The target is S-adenosylmethionine decarboxylase proenzyme from Chlamydiota: MEIENINKKNKEILSYDFFGKHLLANYIDCSFEALIDFKKLEEVIKKGCIAAKATVLDYKSQIFQPNNGFSMIVLLSESHASIHTYPEHKSCFIDFFTCGTTCQPQNFNDILQNFLKPKVIKQKIFLRENQIEEEHFQRK

The starting design is a 68-residue minibinder: QNYHSQYLDELAKKDPELRELLEEFDRLRARLQKQYEEGGPKSVRNALLDKAFVVNDKIIERVRRQQQ

This is the structural model for those sequences.
């Protein structure tokens, strides 16, 4: 009975907001000038979240010397976003994870692409849900 | 449809100004969505996004106060 109630509850959560999309992207050969425009990059990331139908709750960013790497973590009401830049390689790593079916991570990606101008993007979008069994979950 | 987390909804019950900010944010995003669907001018879409950005910054400020 307890197990069935937990499963029913998880199904209800998945049908509303527990189904998520996780965008992982590598931007390659970006505009160097855009990568070091930290104030504008911060605005673009927040606007990208809004364009993706997310709401920003808070954020933290840091600039790392001497290479001017920029890291930003964004807390969303729907989960999180992050970016880590490597201006010396004209590259950055991007995470965008949102719960529910309404968020659109491609809009986040489009906003960031328009600013960073990568020549190559390597990306994957993972669907995350409770109904996918994990191979590493083993009960002996 | 309302995209806010249950967390924001609970905070808004006790903070009428946050509730008003969330409602304005929803209206701006609905207008932005319509511009995407209709293929409206980029300048209009960007102006709506700028307004939503300002409202979201106000939402952040109120959320941070709750953590104090």
């Amino acid at each position: 009975m307890e197990i069935e109630n937990i499963n029913k509850k998880n199904k209800e959560i998945l049908s509303y907001d527990f189904f998520g999309k996780h965008l992982l992207a590598n931007y390659i050969d970006c505009s160097f000038e855009a990568l070091i425009d930290f104030k504008k990059l911060e605005e673009v990331i927040k606007k990208g979240c809004i364009a993706a139908k997310a709401t920003v709750l808070d954020y933290k960013s840091q600039i790392f010397q001497p290479n001017n790497g920029f890291s930003m973590i964004v807390l969303l009401s729907e989960s999180h976003a992050s970016i880590h830049t490597y201006p010396e390689h004209k590259s950055c790593f991007i995470d965008f994870f949102t719960c529910g079916t309404t968020c659109q991570p491609q809009n986040f990606n489009d906003i960031l692409q328009n600013f960073l101008k990568p020549k190559v993007i390597k990306q994957k979008i993972f669907l995350r849900e409770n109904q996918i069994e994990e191979e590493h979950f083993q009960r002996k | 449809q309302n995209y806010h987390s249950q967390y924001l909804d609970e905070l808004a019950k006790k903070d009428p100004e946050l509730r008003e900010l969330l409602e304005e944010f929803d209206r701006l995003r609905a207008r932005l969505q319509k511009q995407y669907e209709e293929g409206g001018p980029k300048s209009v879409r960007n102006a709506l996004l700028d307004k939503a950005f300002v409202v979201n910054d106000k939402i952040i400020e109120r959320v941070r106060r709750q953590q104090q």

The site on the target runs from a helix carrying E43, K46, K47, I50 and A51, through a loop from K53 to V56, into a strand carrying L57, D58 and Y59. The binder covers it with three helices and its N-terminal loop. Every structure and every change in binding here comes from computation, not experiment. Each mutant is built on, and compared with, the best design so far, which we call the parent sequence.

Q: Compared with the parent sequence, does Q33F improve predicted binding?

A: Yes, predicted binding improves. Q33, in the binder's second helix, hydrogen-bonds to target K53 and rests against it. Phenylalanine gives up the bond, stays against K53 and also reaches target A51. A methyl group and the hydrocarbon stem of a lysine make a small nonpolar patch, and covering it is probably worth more than an exposed hydrogen bond. Q33F is carried forward.

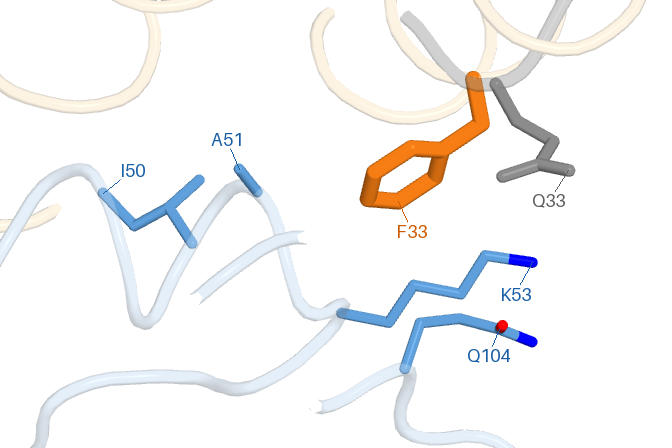
Q33F near target I50, A51, K53 and Q104, with the old side chain gray, the new one orange and target residues blue. The close-ups each come from a single predicted structure, whose polar contacts are dashed; some don't hold up in repeat predictions, and the text doesn't count them.

Q: Following S5G/F25N/D50F/V63I, how does the binder compare with the parent sequence?

A: It is predicted to bind far worse. Binder F25 lies against target I50 and T55, whereas the small, polar asparagine only grazes T55. D50F removes a salt bridge to target K47, G5 loses a faint touch on target S77, and binder R29 loses its hydrogen bond to T55. I63 does settle against target L57. The lost ring and salt bridge are plausible causes, but their effects cannot be separated.

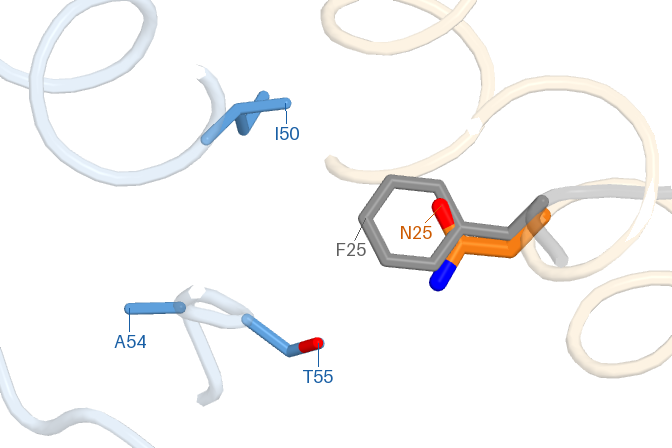
F25N near target I50, A54 and T55.

Q: We want a binder at least as good as the parent sequence. Does F25Y/R29M/R45K/A52L clear that bar?

A: Yes, and it is predicted to surpass it. In the second helix, Y25 keeps a ring against target T55 and adds a hydrogen bond to it. M29 trades the arginine's bonds to T55 and the K53 backbone for nonpolar contact with target I50 and K53. In the third helix, L52 meets I50, which alanine hardly reaches, while position 45 stays off the target. Binder Y36 also comes to rest on target N107. Better burial of I50 may explain the gain, though no single replacement can claim it. All four enter the parent sequence.

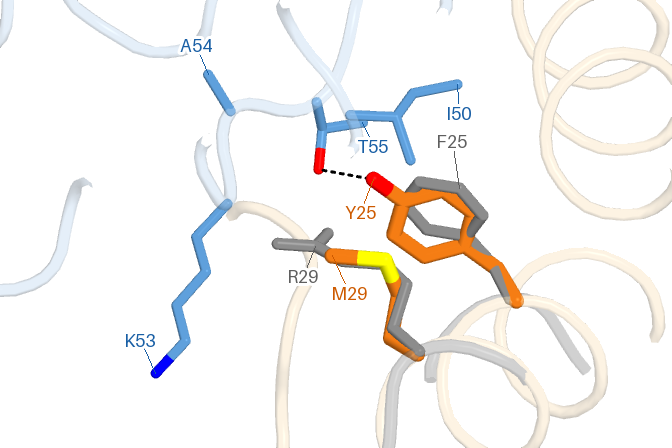
F25Y and R29M near target I50, K53, A54 and T55.

Q: Is S5L/L8F/Y25K/N56S an improvement or a regression?

A: A predicted regression. L5 gains contact with target S77 and E78, and F8 spans target T55 and L57. But K25 only brushes T55, and S56 is too short to hold the asparagine's place against target I50 and V56 or its hydrogen bond to the V56 backbone. Gains at the edge apparently fail to pay for losses in the middle.

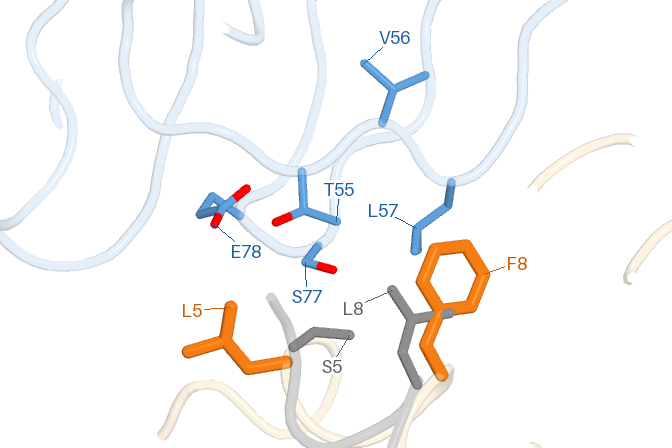
L8F and S5L near target T55, V56, L57, S77 and E78.

Q: Is A47D predicted to bind the target more strongly?

A: No, it appears comparable. Neither alanine nor aspartate at this third-helix position keeps any contact with the target, so the new charge has no partner. Binder L49 slips off target K47 without evident cost. The parent sequence keeps A47.

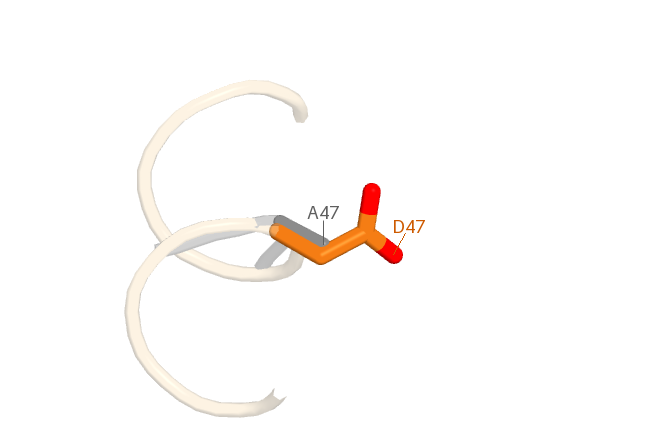
A47D, with no target residue close enough to be drawn.

Q: Compared with the parent sequence, does Y3I/H4R/Y7V/L52I improve binding?

A: No, predicted binding declines sharply. Binder Y3 makes a backbone hydrogen bond to target T55, and Y7 leans on target L57; I3 and V7 both lose touch with the target. R4 gains contact with T55, and I52 still meets target I50. The N-terminal segment seems to provide real support, perhaps because its tyrosines help hold it in place.

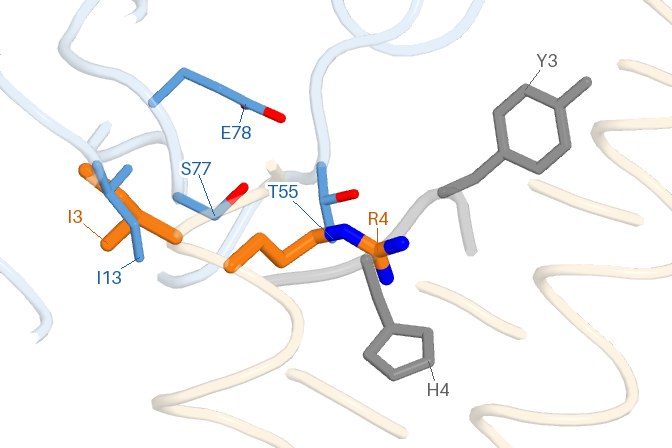
Y3I and H4R near target I13, T55, S77 and E78, with the old binder laid onto the new pose.

Q: Following Y25W/L52A, how does the binder compare with the parent sequence?

A: It is predicted to bind comparably. Tryptophan preserves the hydrogen bond to target T55 and extends onto target I50, just as the shortened residue 52 withdraws from I50. One replacement may compensate for the other, or both may matter little. Y25 and L52 stay.

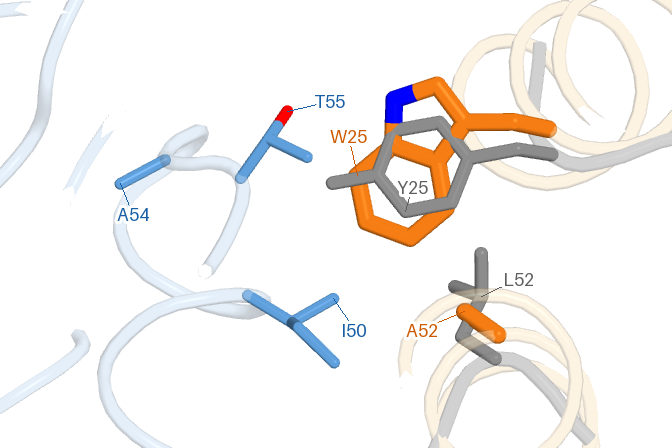
Y25W and L52A near target I50, A54 and T55.

Q: Is Q67N at least as good as the parent sequence?

A: Yes, it is predicted to match it. Q67, at the end of the third helix, only skims target D58, and the shorter asparagine loses even that. So marginal a contact seems to contribute little. The parent sequence is unchanged.

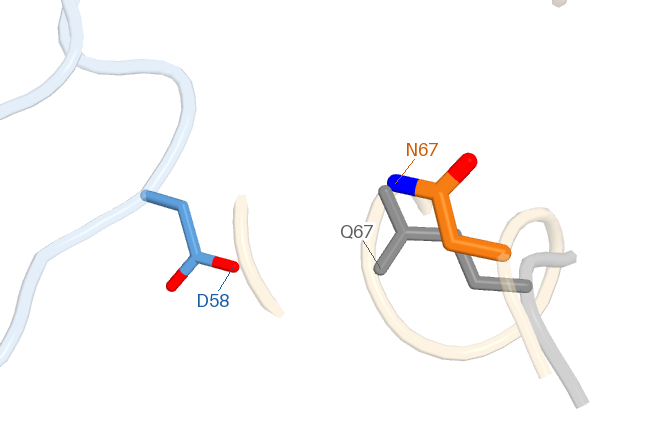
Q67N near target D58.

Q: Is F33L an improvement or a regression?

A: A regression, by prediction. Leucine still touches target K53 but no longer reaches target A51. This lone replacement suggests that being nonpolar is not enough here: the patch seems to need the reach and flat face of the ring.

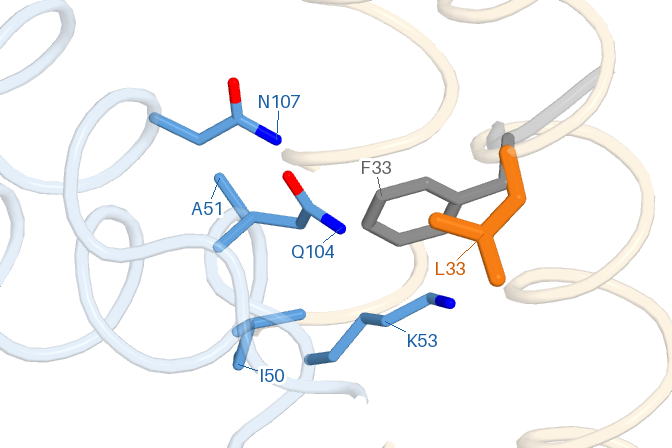
F33L near target I50, A51, K53, Q104 and N107.

Q: Is S5D/F33Y/L49F/I60M predicted to bind more strongly?

A: No, it appears to bind far more weakly. The mutant cannot be placed reliably on the target, so there are no new contacts to read. In the parent sequence, S5 is peripheral, but F33 covers target A51 and K53, L49 sits among target K47, I50 and A51, and I60 lies on target V56, D58 and Y59. Reshaping these close fits together may be too much, though we cannot tell which is responsible.

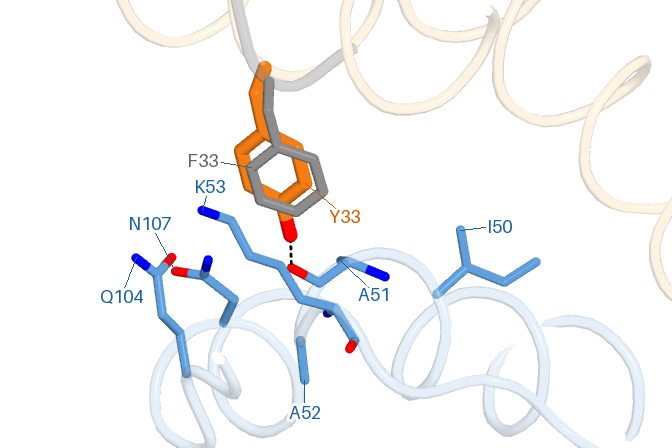
F33Y near target I50, A51, A52, K53, Q104 and N107.

Q: Compared with the parent sequence, does M29R/D57N improve binding?

A: No, predicted binding falls a long way. Arginine recovers its hydrogen bonds to target T55 and the K53 backbone but gives up methionine's nonpolar contact with target I50 and K53. N57 reduces a salt bridge with target K46 to a neutral hydrogen bond. The N-terminus also shifts, with binder H4 replacing Y7 against target L57. The added hydrogen bonds seem a poor exchange for burial and charge pairing.

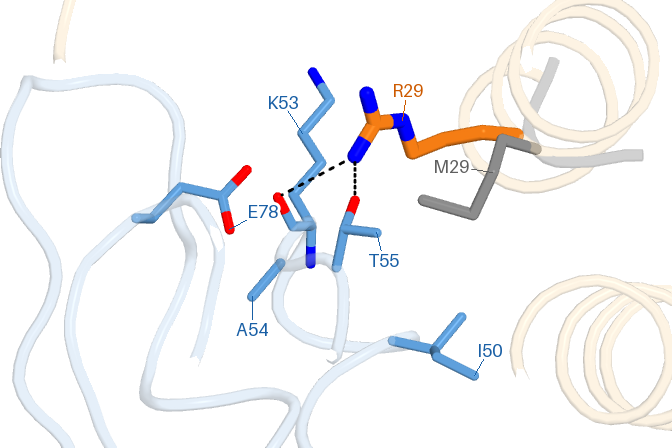
M29R near target I50, K53, A54, T55 and E78.

Q: Following F33Q/N56V, how does the binder compare with the parent sequence?

A: It is predicted to bind worse. Q33 regains its bond to target K53 but leaves target A51, undoing the earlier gain. Valine at binder position 56 still touches target I50 and V56, yet has no polar group to offer the V56 backbone. Binder S5 moves onto target T55 as Y25 comes off it. The reversion alone could account for the decline, so the valine's share is uncertain.

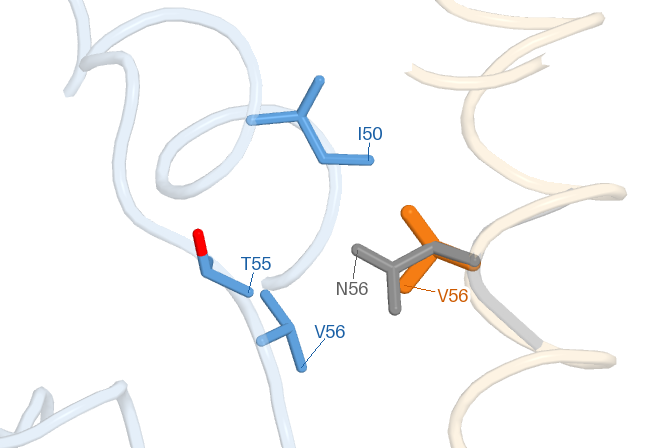
N56V near target I50, T55 and V56.

Q: Does Y25F/F33M clear the bar set by the parent sequence?

A: No, it is predicted to fall short. F25 stays against target T55 but lacks the hydroxyl to bond with it. M33, like leucine, touches target K53 and misses A51, while binder Y3 also gains contact with K53. This fits a preference for phenylalanine at 33, although the missing hydroxyl may contribute.

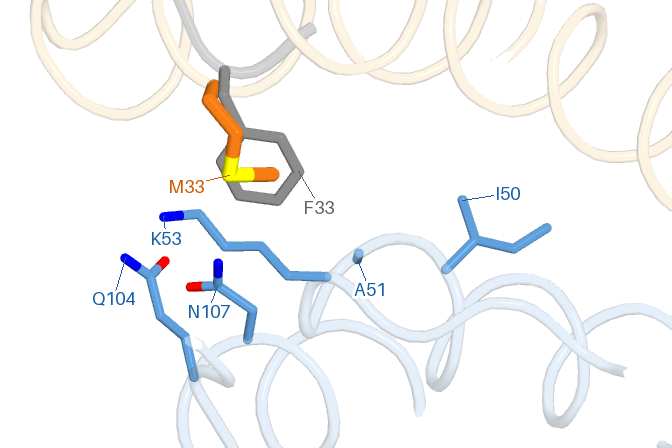
F33M near target I50, A51, K53, Q104 and N107.

Q: Is I60H an improvement or a regression?

A: A large predicted regression. I60, in the third helix, rests on target V56, D58 and Y59. Histidine stays on the strand and even hydrogen-bonds to target D58 and the L57 backbone. However, it leaves V56, binder D57 loses its salt bridge to target K46, and binder L49 and R64 lose packing against target K47 and D58. The polar ring probably unsettles the whole helix, costing more than its bonds return.

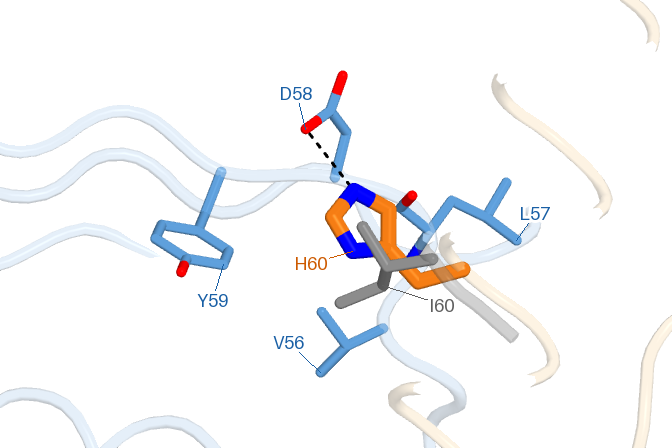
I60H near target V56, L57, D58 and Y59.

Q: Is S5N/N56Q predicted to bind more strongly?

A: No, it appears to bind more weakly. N5 loses only a glancing contact with target S77. Glutamine at 56 keeps the amide and stays against target I50 and V56, but misses the V56 backbone, presumably because it is one carbon too long. Binder Y25 and Y36 also leave target T55 and N107. Asparagine's exact length may matter, though the replacement is not tested alone.

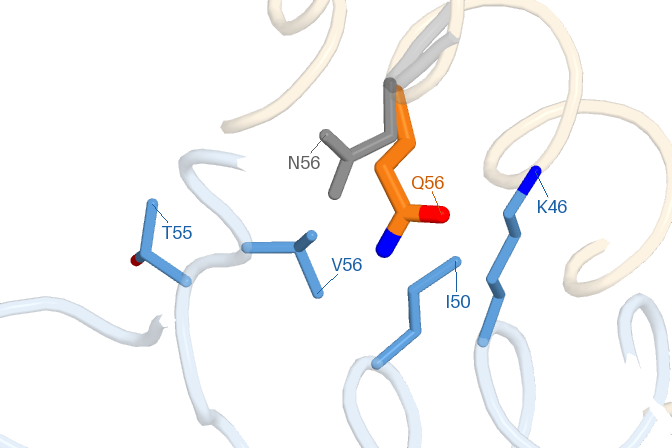
N56Q near target K46, I50, T55 and V56.

Q: Compared with the parent sequence, does L49V improve binding?

A: No, predicted binding declines steeply. Leucine fits against K47, I50 and A51 on the target helix. The shorter valine no longer reaches I50, and binder F33 loses A51 as well. L49 thus appears to anchor a shared nonpolar cluster. Valine's lower helix propensity may add to the cost.

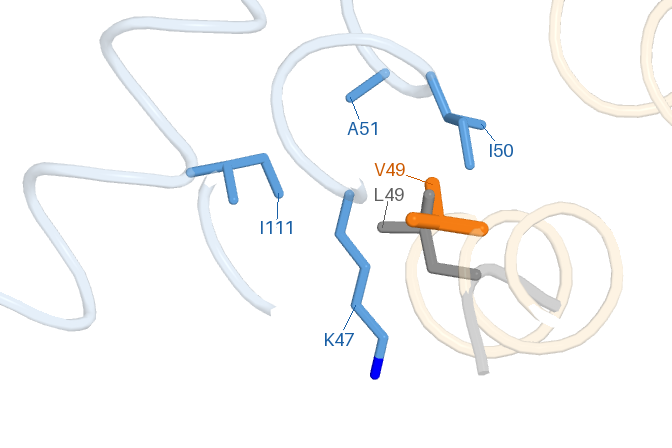
L49V near target K47, I50, A51 and I111.

Q: Following R64K, how does the binder compare with the parent sequence?

A: It is predicted to bind worse. Lysine keeps the salt bridge to target D58, but loses arginine's packing against that residue and its hydrogen bond to the target Y59 backbone. Binder L49 also leaves target K47. Charge alone seems insufficient, since the broad guanidinium group can serve several partners at once.

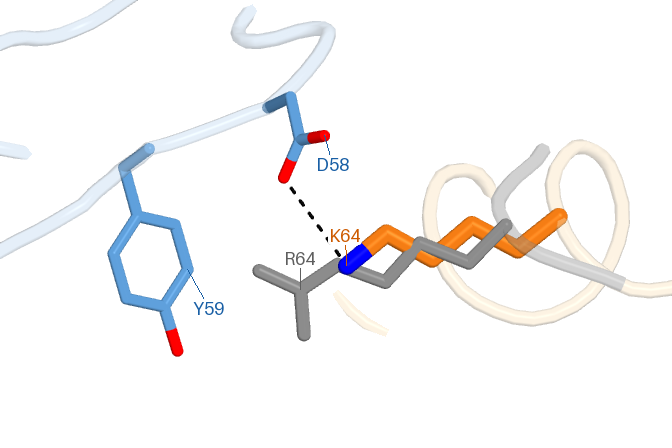
R64K near target D58 and Y59.

Q: Is L8Q/F53V at least as good as the parent sequence?

A: Yes, and it is predicted to do better. Q8, in the first helix, lies against target L57 as leucine does. V53, in the third, stays on target K46 and K47 but drops the ring's contact with target E43, and binder D50 no longer sits close to the like-charged E43. Relief of that repulsion might help, but binder Y25 also loses target T55, and the contacts do not clearly explain the gain. Both replacements are carried forward.

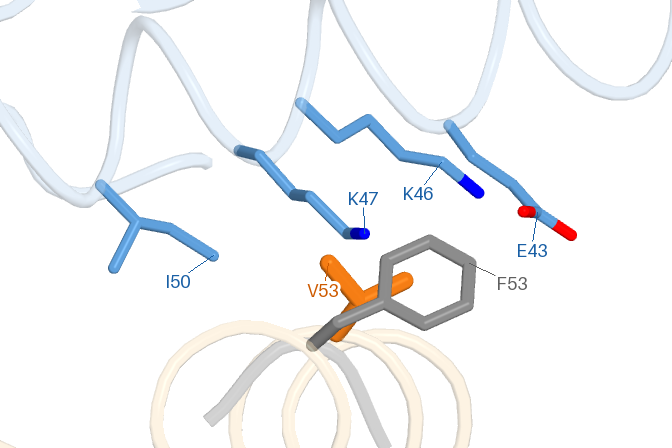
F53V near target E43, K46, K47 and I50.

Q: Is L49M/N56W an improvement or a regression?

A: A large regression in predicted binding. M49 keeps target K47 and reaches target I111, but abandons I50 and A51. W56 spreads over target K46, V56 and Y59 at the expense of the backbone hydrogen bond, although binder Q8 now makes one to V56. Binder D50 is again near target E43, and Y36 leaves target N107. The new contacts apparently cannot substitute for the original fit, and the parent sequence stands.

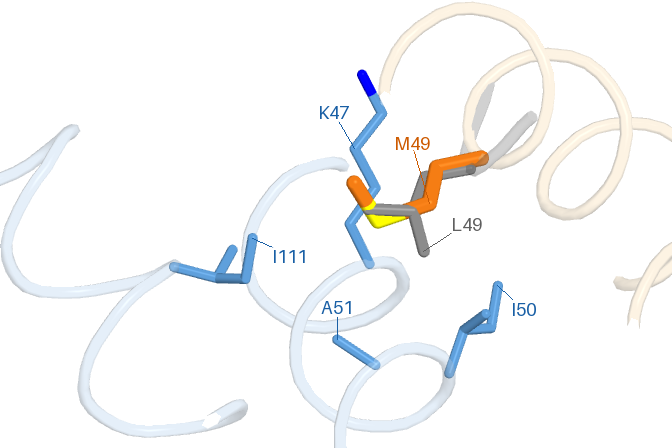
L49M near target K47, I50, A51 and I111.

The best design overall is the L8Q/F53V mutant, which carries L8Q/F25Y/R29M/Q33F/R45K/A52L/F53V relative to the start. It is predicted to bind far better than the starting design, with a confidently modelled interface: QNYHSQYQDELAKKDPELRELLEEYDRLMARLFKQYEEGGPKSVKNALLDKLVVVNDKIIERVRRQQQ

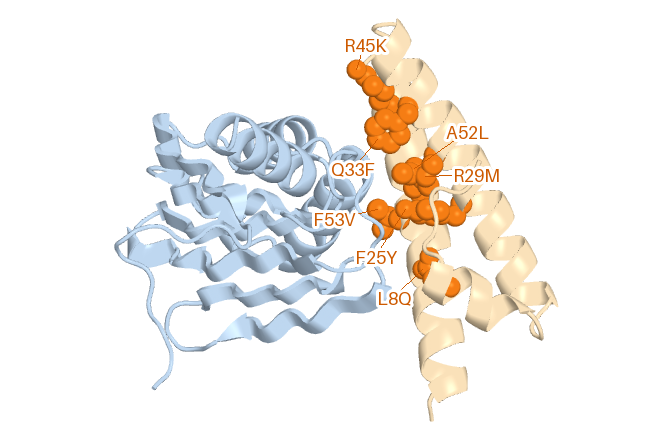
The whole final complex, with the target pale blue, the binder pale orange and side chains that differ from the start as orange spheres.

What, then, does this target want? The predictions favor a well-fitted nonpolar cover over target I50, A51 and the stem of K53. Leucine at binder position 49 and phenylalanine at 33 have the most direct support, with M29 and L52 alongside. Isoleucine is favored at 60, on the target strand, and arginine at 64, where it pairs with target D58 and bonds to the Y59 backbone.

Mutants with several replacements give less certain support to binder N56 for the target V56 backbone, D50 and D57 for target K47 and K46, and Y3 and Y7 for target T55 and L57. An aromatic residue at 25 is a reasonable choice, though its contact with T55 is absent from the final model. Valine suffices at 53 alongside Q8, and positions 47 and 67 tolerate the replacements tried.

The predictions argue against shortening L49, giving up the ring at 33, putting histidine at 60 or treating lysine as equivalent to arginine at 64. More generally, they disfavor buying a new hydrogen bond at the cost of a snug nonpolar contact or an existing salt bridge.